# Editing a minibinder against YusO

How does a small protein hold on to a surface that mixes exposed tryptophans and aliphatic side chains with charged groups? Covering the nonpolar parts releases water, but any polar group buried along the way needs a new partner. This is the problem posed by our site on YusO, an HTH-type transcriptional regulator from Betaproteobacteria.

Target sequence: MNVGGTRRMLTHDEAHHDELASSTLKNFRIIFNSVRKHLSQIEALCGVSSSQLWVLWELHKSPGLRVTELAGKLSIHQSTASNLIEKLVKKSLISKKREDQDQRVVRLYLTQAGMEVILKAPGSPRGVLRDALDHLSIQDLLSLQQSLECLIGKIRLKDEADALMPLTDIQLSPPEHAG

Starting binder: MGERERRERREERKRRHGEALQQMKEIYQRWAAARAAAEGLSGEERRRREEAADRQSREDYADVKPEPPF

In silico complex, binder last:
């Protein structure tokens, strides 16, 4: 390291840019951790994961969904949906019913116990992030939206369909094998 | 005044959440009752009544549009 501490290729603007990028990343880490803490609170109050709670919600909205339809609504793989469903059936929070005409067709229904789990949901229905956004001024929200669109445009590993994906424990946890 | 406004917003949000939960509970209870009534029927009549119950529940839900808590 040179006495004097300057890196040959960095200007004042480059150093300032680095500082801003680092500070911004710290802010994202705070946001992500806040969402994760909220999901843990949901699990503690409801006794199910946030992804399981989302399944119960979709079946309340649409009784009789098939596994493939449910997976589509949650923007997840069918195998992931099947795993969530089996856990919920084991807890008696949902039920399966095979169609008389075609035993391969299984429809999913919320049980009374499943409805009672939904009723335990916390009073902030949109989650901690949406609640924070609701408190921003219109001016601040527009500025944030523009900056986020710019950042998203620079991300190379993305899928625009992710905009429709609910923020659950599935999306915020490290990926694991199906079992 | 800022504190009063923030408190009023929190109170209104809680009230709307409670109303949405009650409406969802009522939608479920109607659906469950209709499905239970259909169990006393058989064949095409049972299927038709069950499908109607499911459709009515989706329509009732679409009118209320409660927000998920996540």
């Amino acid at each position: 390291m040179n006495v004097g501490g300057t890196r040959r290729m960095l200007t004042h603007d480059e150093a300032h840019h680095d500082e801003l990028a680092s500070s911004t990343l710290k802010n994202f880490r705070i946001i992500f951790n806040s969402v994760r803490k909220h999901l843990s609170q949901i699990e503690a109050l409801c006794g199910v994961s946030s992804s399981q709670l989302w399944v119960l919600w979709e079946l309340h909205k649409s009784p009789g969904l098939r596994v493939t339809e449910l997976a589509g609504k949650l923007s997840i793989h069918q195998s992931t949906a099947s795993n969530l469903i089996e856990k919920l059936v084991k807890k008696s929070l949902i039920s399966k019913k095979r169609e008389d005409q075609d035993q391969r067709v299984v429809r999913l229904y919320l049980t009374q116990a499943g409805m009672e789990v939904i009723l335990k949901a916390p009073g902030s229905p949109r989650g901690v992030l949406r609640d924070a956004l609701d408190h921003l001024s219109i001016q601040d929200l527009l500025s944030l939206q523009q900056s986020l669109e710019c950042l998203i445009g620079k991300i190379r590993l993305k899928d625009e369909a992710d905009a429709l994906m609910p923020l659950t424990d599935i999306q915020l946890s490290p990926p694991e094998h199906a079992g | 005044m800022g504190e009063r406004e923030r408190r009023e917003r929190r109170e209104e949000r809680k009230r709307r959440h409670g109303e949405a939960l009650q409406q969802m509970k009522e939608i479920y209870q109607r659906w469950a009752a209709a499905r239970a009534a259909a169990e006393g029927l058989s064949g095409e009549e049972r299927r038709r009544r069950e499908e109607a119950a499911d459709r009515q529940s989706r329509e009732d839900y679409a009118d209320v549009k409660p927000e998920p808590p996540f």

The binder has 70 residues, forming two helices and a tail. All structures and outcomes here are computed, and none comes from a laboratory measurement. Each step edits the binder and is compared with the parent, the best design so far.

## Step 1: Pro68 to Asn

Problem: Tail residue Pro68 rests on target Trp54 and Trp57. What happens with Asn in its place?

Solution: Predicted affinity is about the same, and the parent stays. Asn68 touches only target Trp54, and binder Pro69 loses target Ala121. These contacts seem dispensable here.

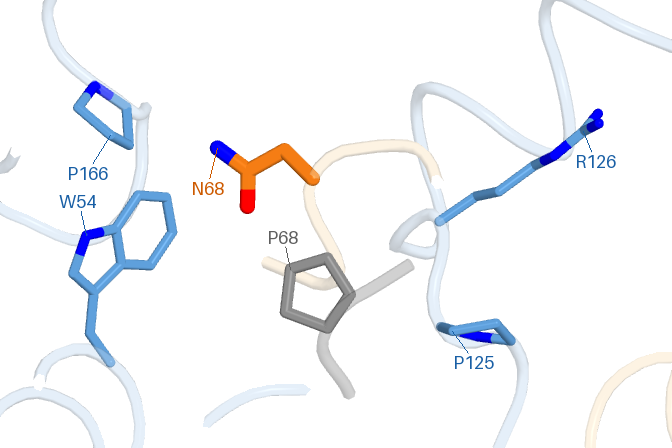
Pro68 to Asn near target Trp54, Pro125, Arg126 and Pro166, with the old side chain gray, the new one orange and target residues blue. These views use one predicted model apiece and draw its polar contacts as dashes; some don't hold up in repeat predictions, and the text doesn't count them.

## Step 2: Trp31 to Ile

Problem: Trp31, in helix 1, lies against target Pro63 and Tyr109. How does Ile fare there?

Solution: The edit is predicted to be very harmful and is dropped. No reliable binding pose emerges. Ile is also nonpolar, but probably cannot span both target rings as a broad indole does.

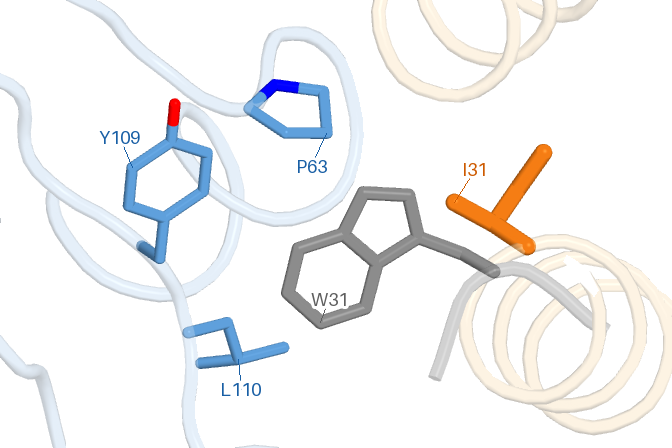
Trp31 to Ile beside target Pro63, Tyr109 and Leu110.

## Step 3: His17 to Phe, Arg35 to Tyr, Tyr61 to Met

Problem: In helix 1, His17 touches target Pro122 and Gly123, hydrogen bonding to the former's backbone, while Arg35 leans on target Tyr109 near the like-charged Lys97. In helix 2, Tyr61 hydrogen bonds to target Trp57 and contacts it, His60 and Lys61. What follows from Phe17, Tyr35 and Met61?

Solution: Predicted affinity is lower, so the parent stays. Phe17 covers target Ala121 through Gly123 without a hydrogen bond, Tyr35 grazes target Tyr109, and Met61 misses target Trp57. Lost hydrogen bonds may matter, but this step cannot separate the edits.

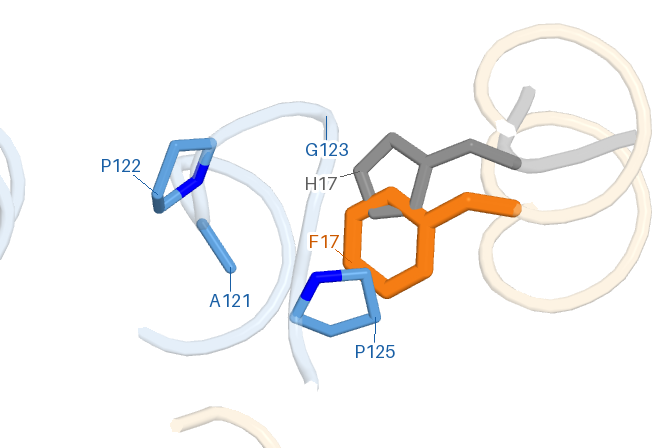
His17 to Phe beside target Ala121, Pro122, Gly123 and Pro125.

## Step 4: Glu67 to Gln

Problem: Glu67, in the tail, forms a salt bridge with target Arg126. What does neutral Gln do?

Solution: The edit is predicted to be harmless, without gain, and is not kept. Gln67 has no lasting target contact. Perhaps water competes so well for these charges that the bridge is worth little.

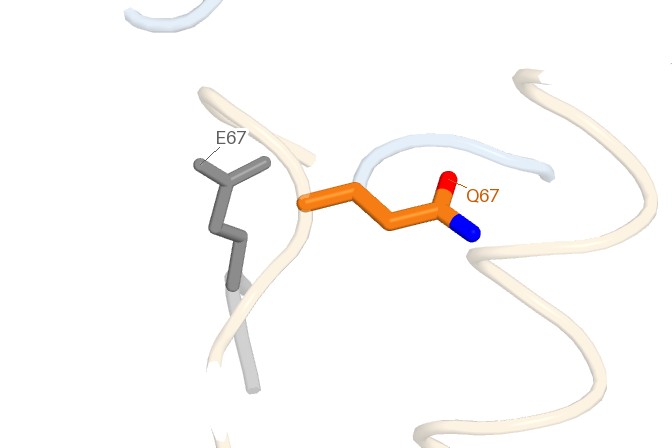
Glu67 to Gln, with no target residue close enough to draw.

## Step 5: Tyr61 to Met

Problem: Tyr61 sits against target Trp57, His60 and Lys61, hydrogen bonding to the tryptophan. What does Met do alone?

Solution: The predicted effect is positive, and this design becomes the parent. Met61 keeps all three neighbours without the hydrogen bond, and binder Tyr28 now reaches target His60. A slimmer, flexible chain may let the helices settle better. The loss in step 3 therefore probably involves Phe17, Tyr35 or both.

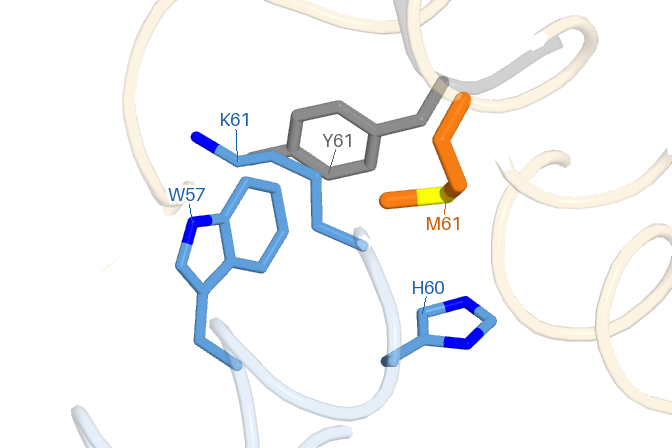
Tyr61 to Met among target Trp57, His60 and Lys61.

## Step 6: Arg35 to Lys, Glu50 to Ile, Pro68 to Leu

Problem: Arg35 touches target Tyr109 near Lys97, Glu50 in helix 2 pairs with that lysine, and Pro68 contacts target Trp54 and Trp57. How do Lys35, Ile50 and Leu68 fare?

Solution: By the model, this variant is far less likely to bind, and it is discarded. Lys35 and Ile50 only brush target Tyr109. Leu68 keeps target Trp57 and gains a backbone hydrogen bond with Arg126, but misses Trp54. Removing the acidic partner of target Lys97 is one possible cause.

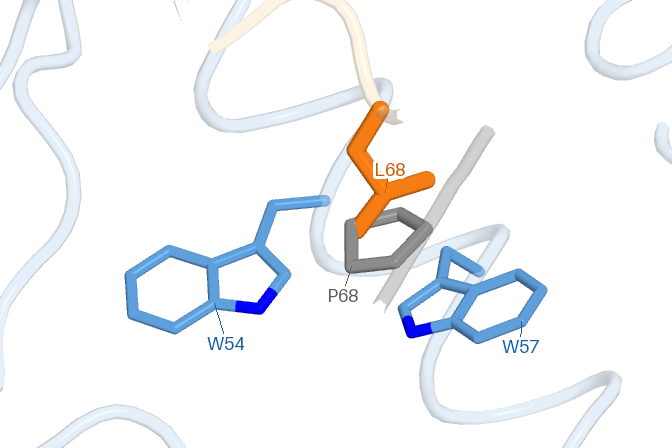
Pro68 to Leu beside target Trp54 and Trp57.

## Step 7: Arg35 to Lys, Pro66 to Phe, Pro68 to Leu

Problem: Arg35 and Pro68 start as in step 6, while tail residue Pro66 has no persistent target contact in this parent. What do Lys35, Phe66 and Leu68 bring?

Solution: Predicted affinity is higher, and all three edits are carried forward. Phe66 meets target Trp57 and Ala121, Leu68 covers both target tryptophans, and Lys35 remains near target Lys97. Binder Pro69 trades target Trp57 for Ile42 and a backbone hydrogen bond to His38. Fuller nonpolar coverage is a plausible reason. The contrast with step 6 suggests that adding Phe66, keeping Glu50 or both matter.

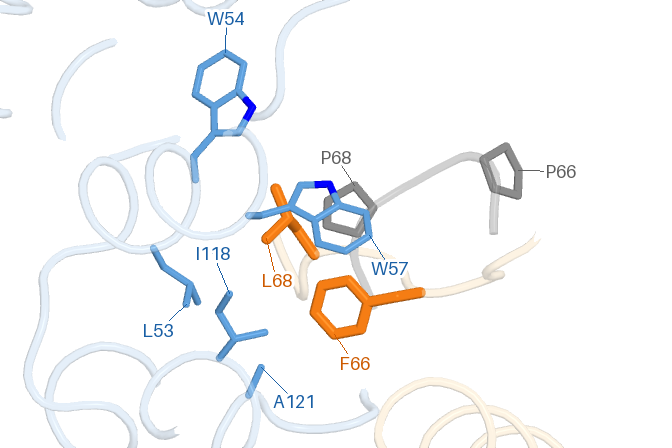
Pro66 to Phe and Pro68 to Leu near target Leu53, Trp54, Trp57, Ile118 and Ala121.

## Step 8: Glu5 to Arg

Problem: Glu5, early in helix 1, has no regular partner on the target. Does reversing its charge matter?

Solution: The predicted effect is neutral, and the parent stands. Arg5 finds no partner either, presumably because it lies away from the interface.

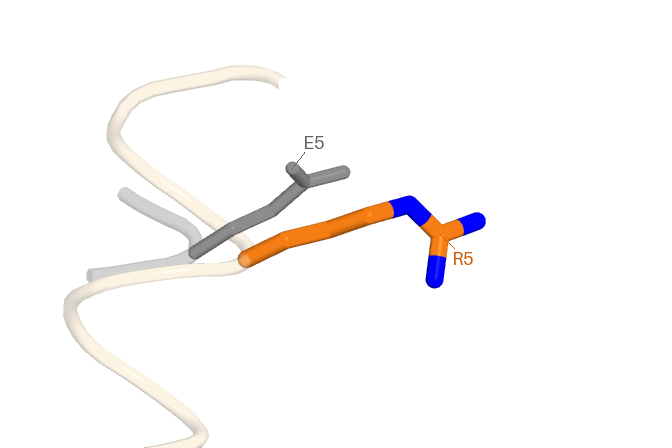
Glu5 to Arg, with no target residue within drawing range.

## Step 9: His17 to Thr, Arg46 to Val, Pro69 to Val

Problem: His17 now hydrogen bonds to the backbone of target Ala121 and touches Pro122 and Gly123. Arg46, in helix 2, pairs with target Asp100, and Pro69 contacts target His38, Ile42 and Pro122. What comes of Thr17, Val46 and Val69?

Solution: Predicted affinity is much lower, so none is kept. Thr17 shifts to target Pro125 and the Gly123 backbone, Val46 loses the salt bridge, and Val69 merely skims target Arg126 and Gly127. The tail appears to slip, though any of the edits could contribute.

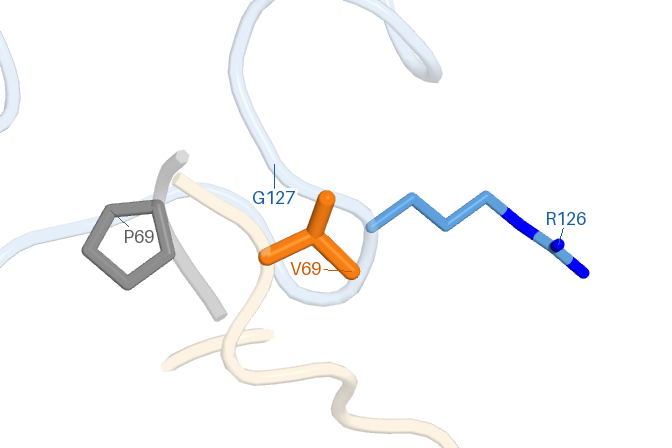
Pro69 to Val near target Arg126 and Gly127.

## Step 10: Met24 to Glu, Arg47 to Leu, Glu50 to Asp

Problem: Met24, in helix 1, lies on target Trp57 and His60, with a backbone hydrogen bond to the latter. In helix 2, Arg47 and Glu50 now just graze target Gln101 and Lys97, respectively. How do Glu24, Leu47 and Asp50 fare?

Solution: The predicted effect is strongly negative, and the parent remains. The complex has no dependable pose. Burying a carboxylate against target Trp57 is the likeliest cost, although Glu24 is not tested alone.

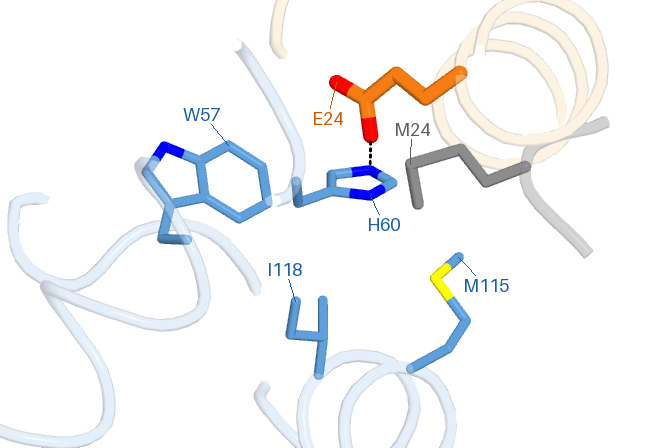
Met24 to Glu near target Trp57, His60, Met115 and Ile118.

## Step 11: Lys25 to Leu, Phe66 to Met, Glu67 to Gly

Problem: Lys25, in helix 1, touches target Leu119. Phe66 contacts target Trp57 and Ala121, and Glu67 pairs with target Arg126. What happens with Leu25, Met66 and Gly67?

Solution: Together they are predicted to be very harmful and are set aside. Leu25 keeps its contact, Met66 loses target Ala121, and Gly67 loses the salt bridge. Binder Met61 also leaves target Trp57. Since the bridge seemed expendable in step 4, a missing ring or a floppier tail is more suspect.

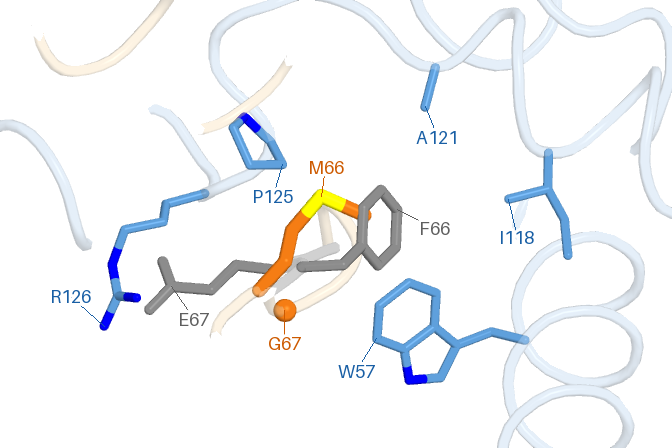
Phe66 to Met and Glu67 to Gly near target Trp57, Ile118, Ala121, Pro125 and Arg126.

## Step 12: Tyr28 to Asp, Glu44 to His, Asp54 to Asn

Problem: Tyr28, in helix 1, nestles among target His60, Met115 and Leu110 through Gln112, hydrogen bonding to that stretch's backbone. In helix 2, Glu44 has no steady partner, while Asp54 touches target Pro63 and hydrogen bonds to Tyr109. What do Asp28, His44 and Asn54 do?

Solution: The model makes binding far less likely, and the parent is retained. No trustworthy pose is found. Short, charged Asp28 probably cannot replace the tyrosine's packing and reach, though the other edits may add to the loss.

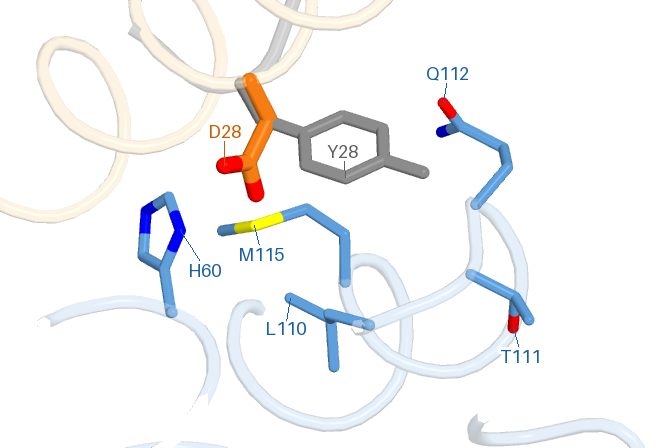
Tyr28 to Asp among target His60, Leu110, Thr111, Gln112 and Met115.

## Step 13: His17 to Ile, Leu68 to Ile, Pro69 to Ile

Problem: His17 holds target Ala121 through Gly123, Leu68 covers target Trp54 and Trp57, and Pro69 meets target His38, Ile42 and Pro122. How does Ile fare at all three?

Solution: Predicted affinity falls steeply, and the variant is dropped. Its placement on the target is uncertain, leaving no contacts to read. Ile lacks both histidine's hydrogen bonding and proline's backbone constraint, and either could matter.

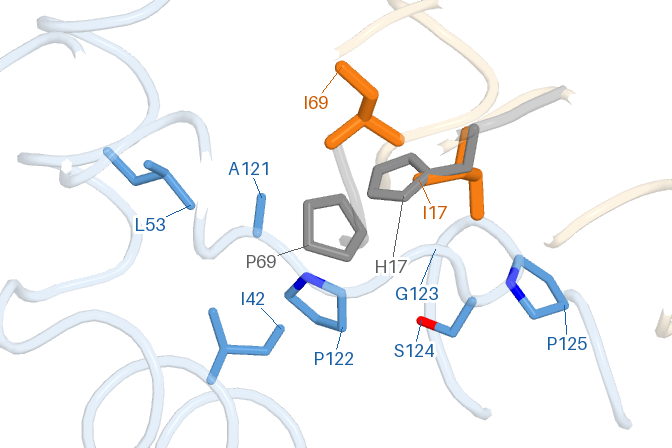
His17 to Ile and Pro69 to Ile near target Ile42, Leu53 and Ala121 through Pro125.

## Step 14: Met24 to Trp, Tyr28 to Ser, Glu44 to His

Problem: Met24 rests on target Trp57 and His60, Tyr28 fits against target Leu110 through Gln112, and Glu44 is unengaged. What results from Trp24, Ser28 and His44?

Solution: A large negative effect is predicted, so the parent stays. No convincing pose forms. Trp24 may crowd its site while Ser28 leaves a cavity, but neither explanation is tested separately.

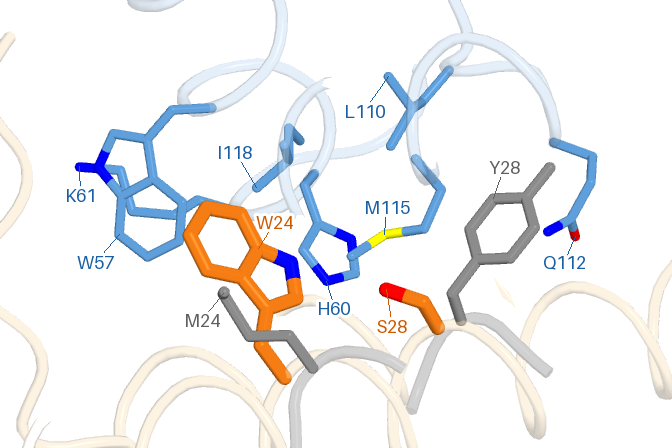
Met24 to Trp and Tyr28 to Ser near target Trp57, His60, Leu110, Gln112 and Met115.

## Step 15: Gly2 to Ser

Problem: Gly2, ahead of helix 1, makes no sustained target contact. What does Ser change?

Solution: Predicted affinity is essentially unchanged, and the edit is not adopted. Ser2 likewise stays off the target. Binder Phe70 loses target Trp54, at no evident cost.

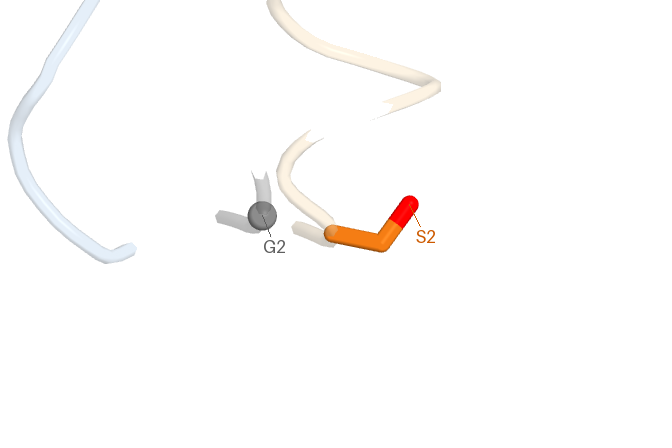
Gly2 to Ser, with no target residue near enough to show.

## Step 16: Met24 to Leu, Met61 to Glu, Phe66 to Tyr

Problem: Met24, Met61 and Phe66 all press on target Trp57. Both methionines also touch target His60, and Met61 reaches target Lys61. How do Leu24, Glu61 and Tyr66 fare?

Solution: The set is predicted to be severely harmful and is rejected. It yields no credible pose. Glu61 could in principle pair with target Lys61, but a charge beside the tryptophan may cost more. The two milder edits could also contribute.

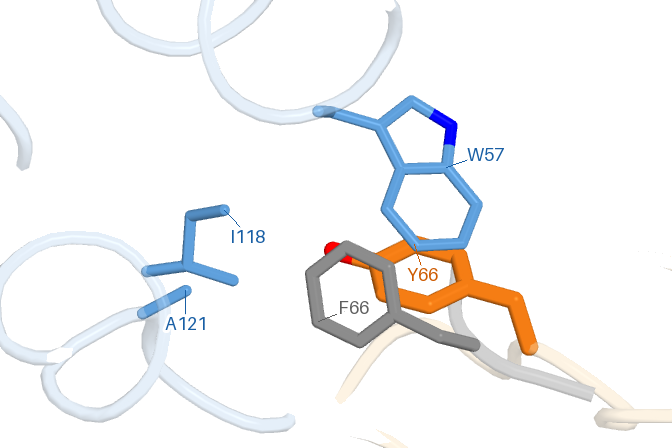
Phe66 to Tyr near target Trp57, Ile118 and Ala121.

## Step 17: Leu68 to Ile

Problem: Leu68 lies across target Trp54 and Trp57. What does its isomer do?

Solution: Predicted affinity is lower, and Leu68 stays. Ile68 touches both tryptophans, but binder Phe66 loses target Ala121. Branching next to the backbone may shift the tail. Since Asn matches Pro in step 1, shape seems more important here than hydrophobicity alone.

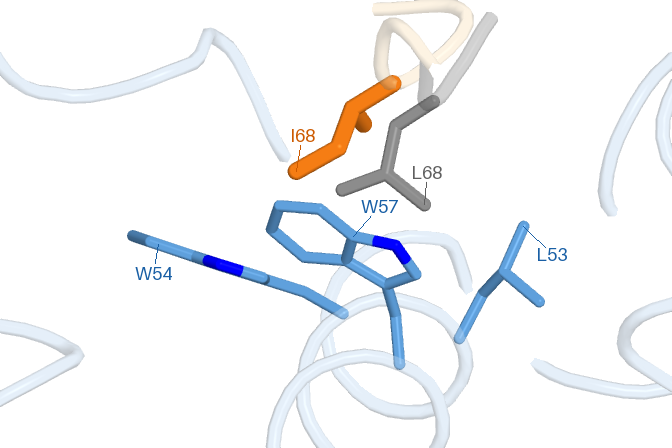
Leu68 to Ile beside target Leu53, Trp54 and Trp57.

## What this target wants

The best design comes from step 7 and carries Arg35 to Lys, Tyr61 to Met, Pro66 to Phe and Pro68 to Leu. Its predicted affinity is far higher than that of the starting binder.

Final binder: MGERERRERREERKRRHGEALQQMKEIYQRWAAAKAAAEGLSGEERRRREEAADRQSREDMADVKFELPF

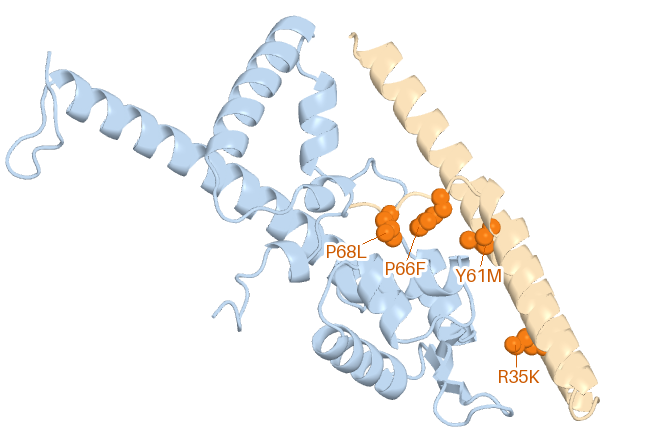
The final complex, with the target pale blue, the binder pale orange and side chains that differ from the start as orange spheres.

The predictions favor nonpolar cover for target Trp54 and Trp57, supplied by binder Met24, Met61, Phe66 and Leu68. Binder Pro69 and Phe70 extend it toward target Ile42, though Phe70 is never edited. They also favor large aromatics on helix 1: Trp31 against target Pro63 and Tyr109, and Tyr28 where it can both pack and hydrogen bond. Binder His17 offers a ring and a hydrogen bond to the target loop around Pro122.

Single edits support Trp31, Met61 over Tyr, and Leu68 over Ile. The other preferences are inferred from contacts and combined edits, as is the advice to avoid acids at binder positions 24, 28 and 61, a small residue at 28, and the loss of Pro69. Binder positions 2 and 5 and the charge at 67 appear forgiving. Overall, the predictions favor side chains shaped to fit the target's rings, with charges kept out of the packed centre.